# Fitting a nanobody to a helical face of a Bradyrhizobium transcription factor

The site on this Bradyrhizobium transcription factor poses a mixed chemical problem. Its helices present small alanines and larger hydrophobic side chains alongside a histidine and charges of both signs, so a binder has to cover nonpolar surface without leaving nearby polar groups unpaired. All structures and binding outcomes described here come from computation, not from experiment.

Target sequence: MKRKQLEIPPAAARQVMECLRAYQADRSELKRDAIAAAARHILLEHMPKGTKLRLSEVRELFERMRKPADRA

Starting nanobody: QVQLVESGGGLVQAGGSLRLACIASGRFFKYYAAAWFRQAPGKEREFVAAISWRGDSTYYGESVKGRFTISRDNAKNTVYLQMNRLKPEDTAVYFCAAGAYEDVRRFLRSNAHFWGQGTQVTVSS

Structure prediction before any mutation:
Amino acid sequence: MKRKQLEIPPAAARQVMECLRAYQADRSELKRDAIAAAARHILLEHMPKGTKLRLSEVRELFERMRKPADRA
Amino acid sequence: QVQLVESGGGLVQAGGSLRLACIASGRFFKYYAAAWFRQAPGKEREFVAAISWRGDSTYYGESVKGRFTISRDNAKNTVYLQMNRLKPEDTAVYFCAAGAYEDVRRFLRSNAHFWGQGTQVTVSS
Repeated sequence: MKRKQLEIPPAAARQVMECLRAYQADRSELKRDAIAAAARHILLEHMPKGTKLRLSEVRELFERMRKPADRA
Repeated sequence: QVQLVESGGGLVQAGGSLRLACIASGRFFKYYAAAWFRQAPGKEREFVAAISWRGDSTYYGESVKGRFTISRDNAKNTVYLQMNRLKPEDTAVYFCAAGAYEDVRRFLRSNAHFWGQGTQVTVSS
């Protein structure tokens, strides 16, 4: 997935990182969807209205960031 | 990471009005769609109304359409249900719910992600 331009306030970036941490910790797929959706909405709040950002794209990003950098 | 507490329930005469509030704790409530459901004794939980996270889209159950209005005030982390022209059939425990839904009609088919404990509304004739 290509990286999208993210020009968001530092406070919003911290909120997205909070979501990522909660996403990494939660084992429930239902709650993971809710967490990713909140992050998507945080991002959209700081983008032009009509911006296309799918939930699946945010989930994919969060899943890639969950992957261990090491391959044990 | 959303906790929901309902308030504003009580006893009201038929034809009267009542306003419920759902007060959320947690920093991310404004990023969730919200809804009201109700459950009368011995009946299944019934969808009442929903509002999108931006507050720009609403959806109502047929039995309340035209009488109830859902709204939200994200500065206060609160969702409201204005209930007008109340009928005895509106007597129920009213629950606030939140979900990560873009289309608020998803509350009709899916379990919400967060639920409040409910507030009793009793409409007497």

Numbering is sequential along each chain and follows no antibody scheme. Mutations are always in the nanobody, and each design is built on and compared with the best so far, the incumbent.

At the start, the nanobody's CDR1 lies across the target's helices, with R27 and K30 pairing with target E18 and E45. CDR2 brings W53 to target H41 and D56 to target K49, while CDR3 reaches target R40 and H41 through E102, and target L30 and A34 through H113.

## 1. Y31Q

Y31Q ranks worse than the starting design. In CDR1, Y31 packs against target A38, H41 and I42, and hydrogen-bonds to E45 and, through a backbone contact, to H41. The mutant has no reliable pose. Glutamine can still form hydrogen bonds, so the missing aromatic surface or shorter reach is the likely problem.

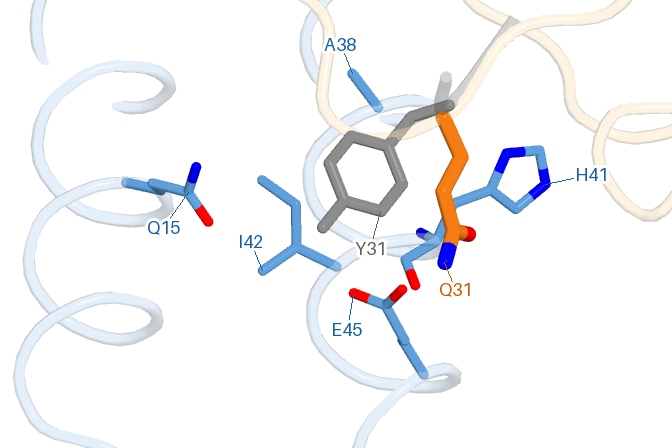
Y31Q overlaid on the earlier pose near target A38, H41, I42 and E45, with the old side chain gray, the new one orange and target residues blue. Each close-up shows one of several predicted models, with close polar atoms joined by dashes; the discussion ignores those that don't recur across predictions.

## 2. F28Y+H113Q

With F28Y+H113Q, the modelled interaction gets weaker. F28 in CDR1 rests on target Q15, E18, C19 and I42, while H113 in CDR3 covers target L30 and A34. The new complex is too uncertain to read. Burying a hydroxyl at 28 or losing the ring at 113 could each be costly.

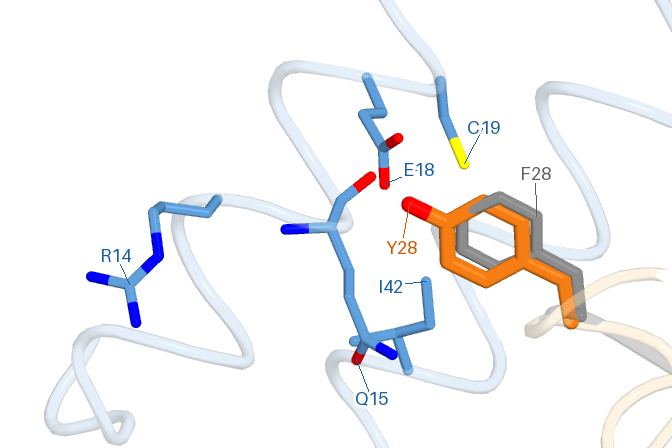
F28Y overlaid on the earlier pose beside target Q15, E18, C19 and I42.

## 3. W53R+E102L

W53R+E102L underperforms in silico. W53 stacks against and hydrogen-bonds to target H41, which also bonds to E102, the salt-bridge partner of target R40. No dependable pose emerges. Leucine cannot replace those polar bonds, and arginine adds positive charge in the neighbourhood of R40, so either may be responsible.

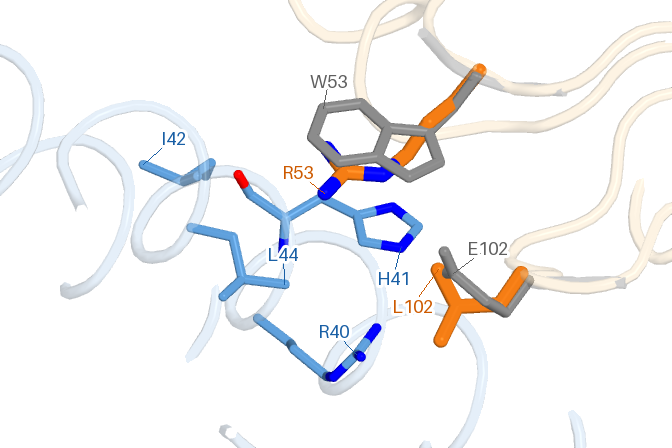
W53R+E102L overlaid on the earlier pose around target R40, H41 and L44.

## 4. Y31I+E102I

Y31I+E102I is predicted to be harmful, and its placement is uncertain. Isoleucine keeps position 31 hydrophobic but has no hydroxyl for target E45, and at 102 it has no charge for target R40. Hydrophobicity alone seems insufficient at one or both positions.

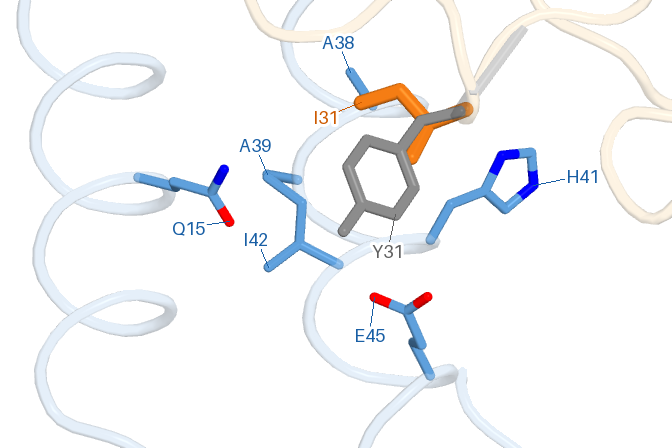
Y31I overlaid on the earlier pose among target A38, H41, I42 and E45.

## 5. F28V+Y31I

The pair F28V+Y31I ranks below the incumbent. Both original rings lean on target I42, covering the surface from C19 to H41 between them. The model cannot place the mutant with confidence. Short, branched side chains may leave this patch underfilled, though their separate effects are unknown.

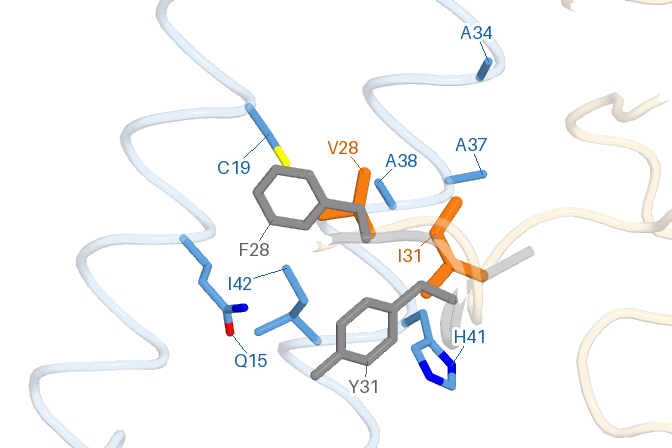
F28V+Y31I beside target C19, A38, H41 and I42.

## 6. Y31E+Y32I

Y31E+Y32I weakens the modelled interaction and yields no trustworthy pose. A carboxylate at 31 would sit near the target's own E45, replacing a hydrogen bond with possible repulsion. Neighbouring Y32 lies against target A34 and hydrogen-bonds to its backbone, which an isoleucine side chain cannot do.

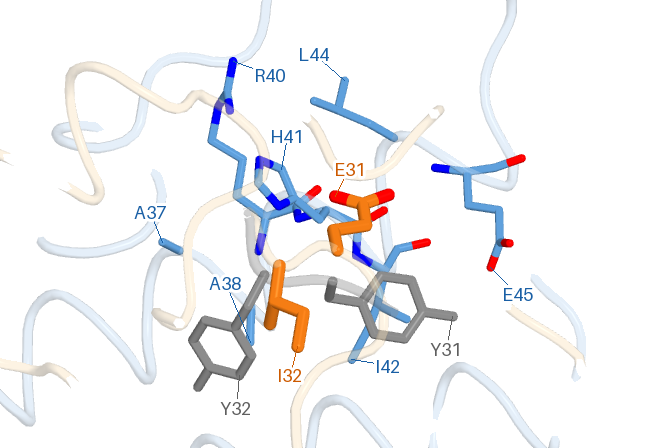
Y31E+Y32I overlaid on the earlier pose near target A38, H41, I42 and E45.

## 7. F28E+R54Y

In silico, F28E+R54Y underperforms, with no settled binding mode. Glutamate would put charge onto the target's C19 and I42 patch, close to acidic E18. R54 in CDR2 only grazes target L44, making position 28 the more obvious suspect, although the pair cannot prove it.

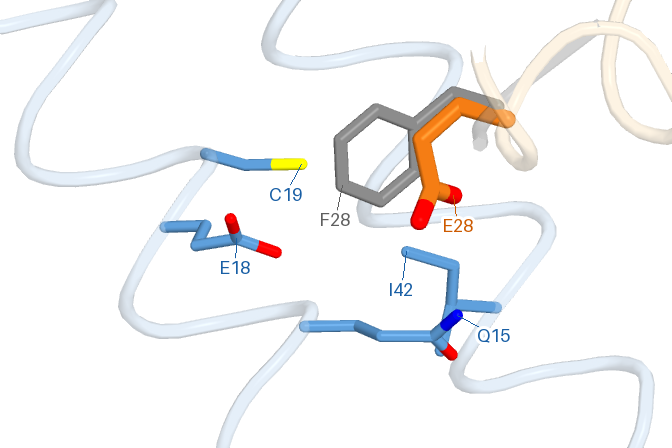
F28E overlaid on the earlier pose next to target Q15, E18, C19 and I42.

## 8. E102D

E102D ranks better and becomes the incumbent. Aspartate keeps the salt bridge to target R40 and the hydrogen bond to H41. Elsewhere, the nanobody's R54 gains a hydrogen bond to the backbone of target L44, and its A100 settles against target A37. Holding the same partners on a shorter, less flexible side chain plausibly lets the loops sit closer.

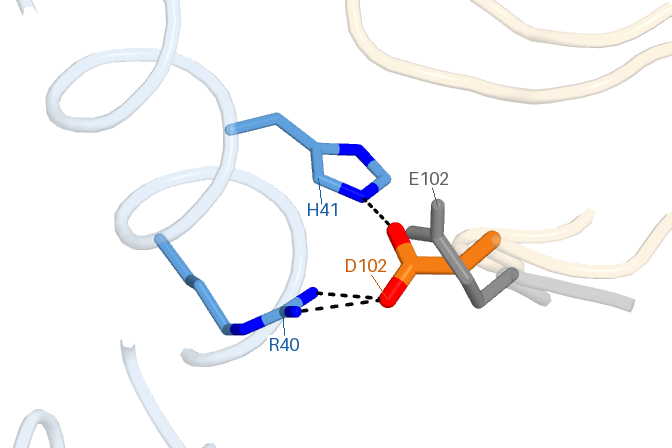
E102D with target R40 and H41.

## 9. F28L+K30R

F28L+K30R is predicted to be helpful, and both mutations join E102D in the incumbent. L28 retains the contact with target C19 but gives up phenylalanine's wider spread over Q15, E18 and I42. R30 preserves lysine's salt bridge to target E45. Arginine's guanidinium may pair better with that carboxylate, but the contacts do not explain the gain or assign it to either mutation.

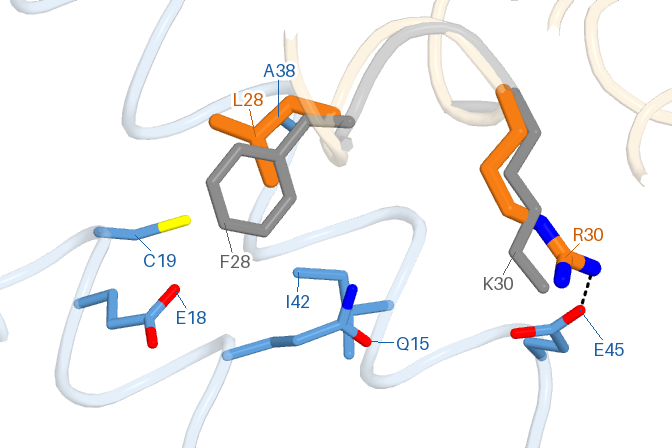
F28L+K30R near target C19, I42 and E45.

## 10. Y32L

Y32L makes the modelled interaction much weaker, and the pose becomes unreliable. In the incumbent, Y32 covers target A34 and A38 and hydrogen-bonds to the A34 backbone. Alanines leave a helix relatively exposed, which suits a flat ring with a polar tip. Leucine offers neither feature, probably explaining the loss.

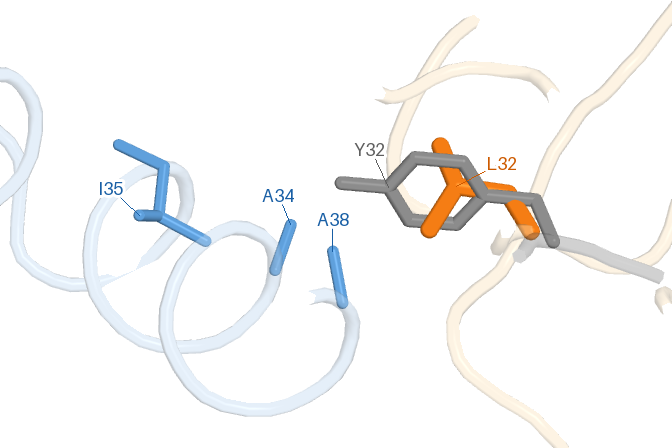
Y32L against target A34, I35 and A38.

## 11. Y32P+D102T

Y32P+D102T ranks far worse, leaving no credible pose. Proline removes the ring over target A34 and A38 and constrains the CDR1 backbone, while threonine cannot form the salt bridge to target R40. Either could account for the drop.

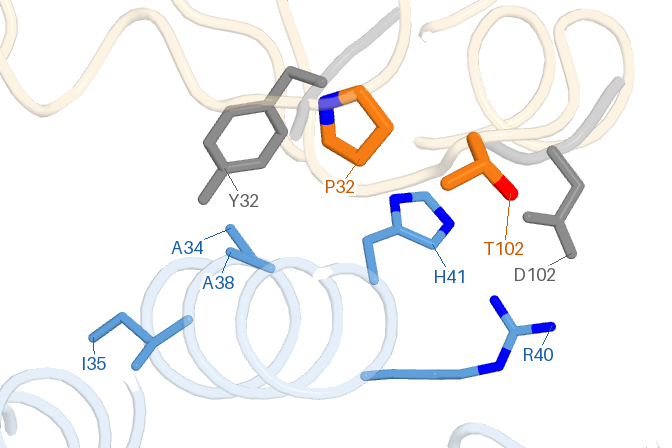
Y32P+D102T overlaid on the earlier pose near target A34, A38, R40 and H41.

## 12. L28E+Y32D

L28E+Y32D underperforms by a wide margin in silico. The original side chains cover target C19, A34 and A38, and the mutant's position is uncertain. Carboxylates here would probably shed water without finding a compensating positive charge.

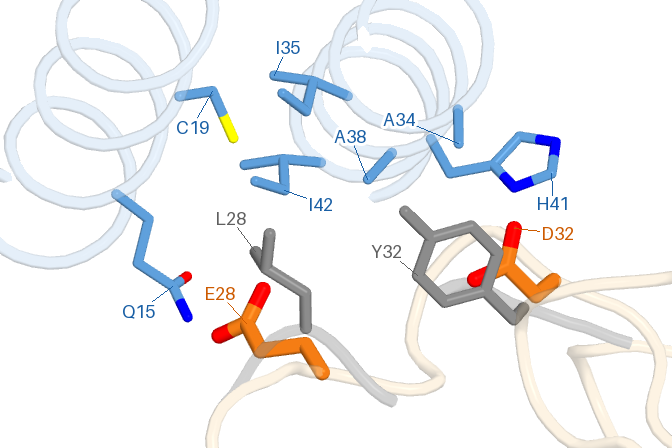
L28E+Y32D overlaid on the earlier pose by target C19, A34, A38 and I42.

## 13. A100L+D102T

A100L+D102T is predicted to be very harmful and cannot be placed reliably. A100 in CDR3 now just brushes target A34 and A37, but a light contact need not mean spare room, and leucine may crowd the helix. Threonine also removes the charge facing target R40, confounding that reading.

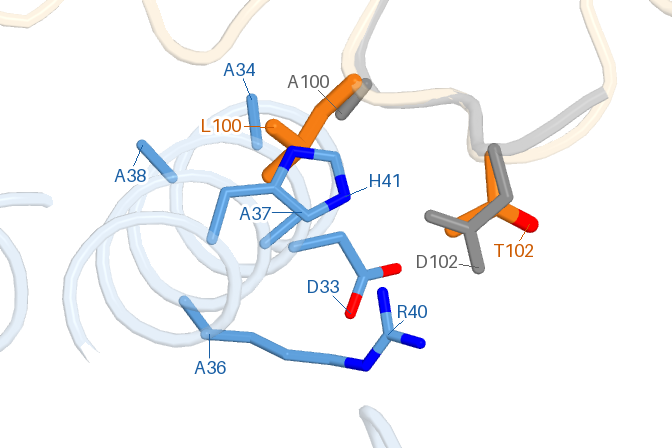
A100L+D102T overlaid on the earlier pose along target A34, A37, R40 and H41.

## 14. A100G+Y101F

A100G+Y101F strongly outperforms the incumbent in silico, and both mutations are carried forward. The local contacts remain faint: G100 skims target A37 and H41, and F101 skims H41 as tyrosine did. Further along CDR3, however, F114 now packs against target A34. Removing a methyl and a hydroxyl may let the loop settle more snugly, though neither mutation is tested alone.

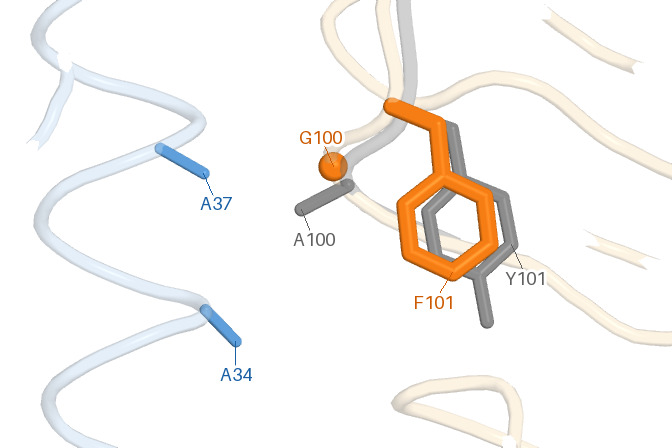
A100G+Y101F beside target A34 and A37.

## 15. D102N

D102N ranks far below the new incumbent. Asparagine is nearly the same shape as aspartate, yet the salt bridge to target R40 and the hydrogen bond to H41 both fade to glancing contacts. This is the clearest indication that position 102 needs negative charge as well as polarity.

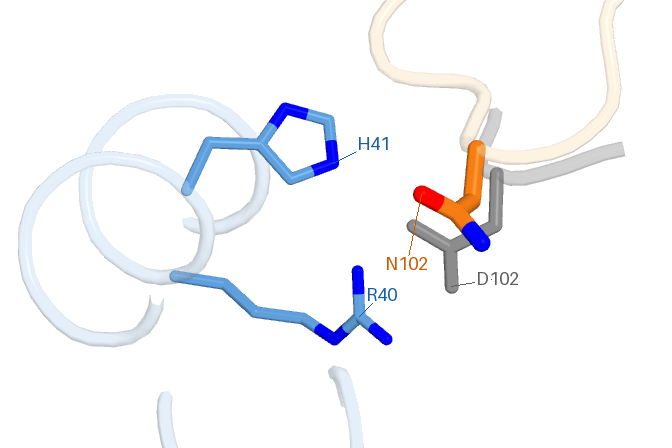
D102N facing target R40 and H41.

## 16. Y31S+R54K

For Y31S+R54K, the modelled interaction weakens sharply and no convincing pose remains. Serine has a hydroxyl but lacks the ring that carries it to target E45 and covers A38, H41 and I42. R54 by now only brushes target L44 and E45, so the tyrosine is probably the larger loss.

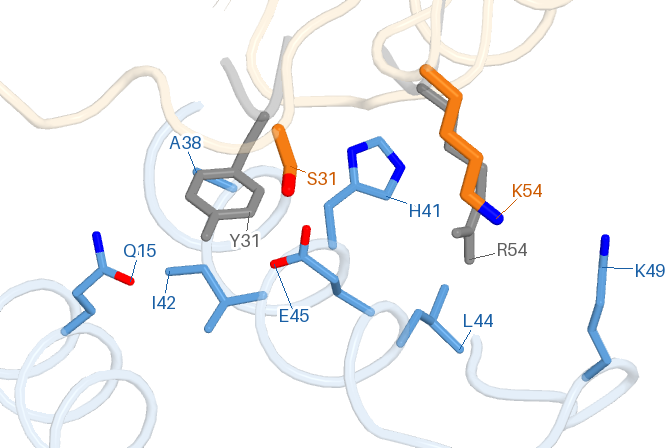
Y31S+R54K overlaid on the earlier pose near target H41, I42, L44 and E45.

## 17. W53T+F101H

The prediction for W53T+F101H is strongly harmful, with an ill-defined complex. W53 packs against target H41 and E45 and hydrogen-bonds to H41, a span that threonine is unlikely to match. Histidine at 101 also makes a lightly touching neighbour of H41 more polar, and its share of the effect is unknown.

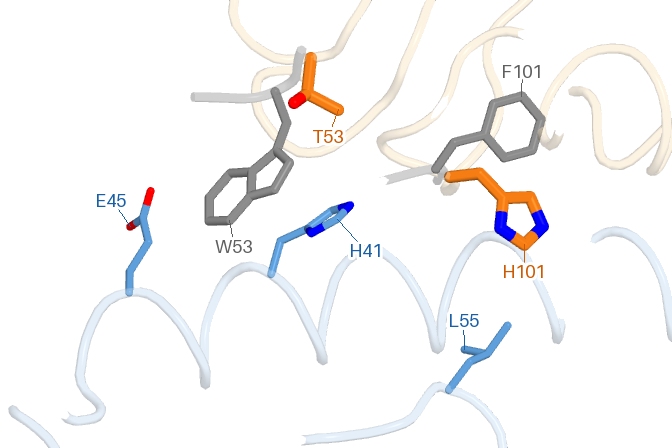
W53T+F101H around target H41 and E45.

## 18. R54K+D102E

R54K+D102E ranks much worse. K54 has no persistent contact with the target, where arginine grazed L44 and E45. E102 still bonds to target R40 and H41, so the contacts explain little of the drop. The result agrees with the preference for aspartate in design 8, but lysine may contribute too.

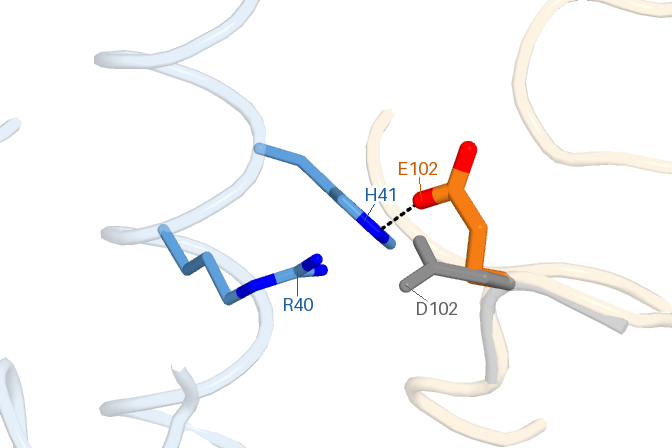
D102E with target R40 and H41.

## 19. G100S

G100S greatly weakens the modelled interaction. Serine itself only brushes target A34 and A37, but the nanobody's L28 loses its packing against target C19, and F114 loses its hold on A34. Even a small side chain here seems to shift the whole binder, through crowding or the loss of glycine's backbone freedom.

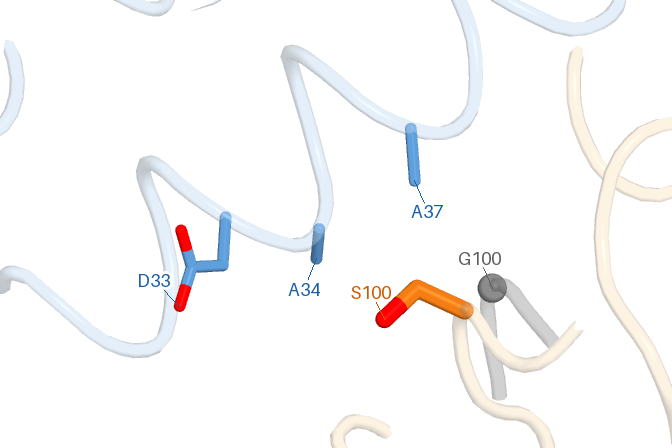
G100S next to target D33, A34 and A37.

## What the target asks of a binder

The best design is design 14, which carries F28L+K30R+A100G+Y101F+E102D. It ranks far better than the start, and its interface is predicted with confidence.

Final nanobody: QVQLVESGGGLVQAGGSLRLACIASGRLFRYYAAAWFRQAPGKEREFVAAISWRGDSTYYGESVKGRFTISRDNAKNTVYLQMNRLKPEDTAVYFCAAGGFDDVRRFLRSNAHFWGQGTQVTVSS

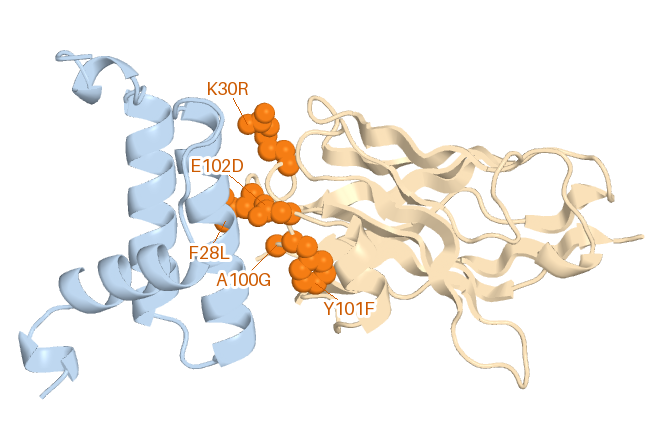
The whole final complex, with the target pale blue, the nanobody pale orange and side chains that differ from the start as orange spheres.

The predictions favor an aromatic core with well-placed hydrogen bonds. The nanobody's Y31 covers target A38, H41 and I42 and reaches E45, Y32 lies over A34 and A38 and bonds to the helix backbone, and W53 holds H41. Single mutations support both tyrosines, whereas the evidence for W53 comes only from pairs.

Around that core, the favored charges are aspartate at 102 for target R40 and H41, and a cation at 30, here arginine, for target E45. Leucine at 28 covers target C19 and A38, while H113 and F114 close over A34, with H113 also touching target L30 and bonding to D33. Position 100 does best as glycine, alongside phenylalanine at 101.

The predictions argue against removing the core rings, neutralizing or lengthening the acid at 102, and adding bulk at 100. Acids at 28, 31 and 32 also look unfavorable, although each was tried only alongside another mutation.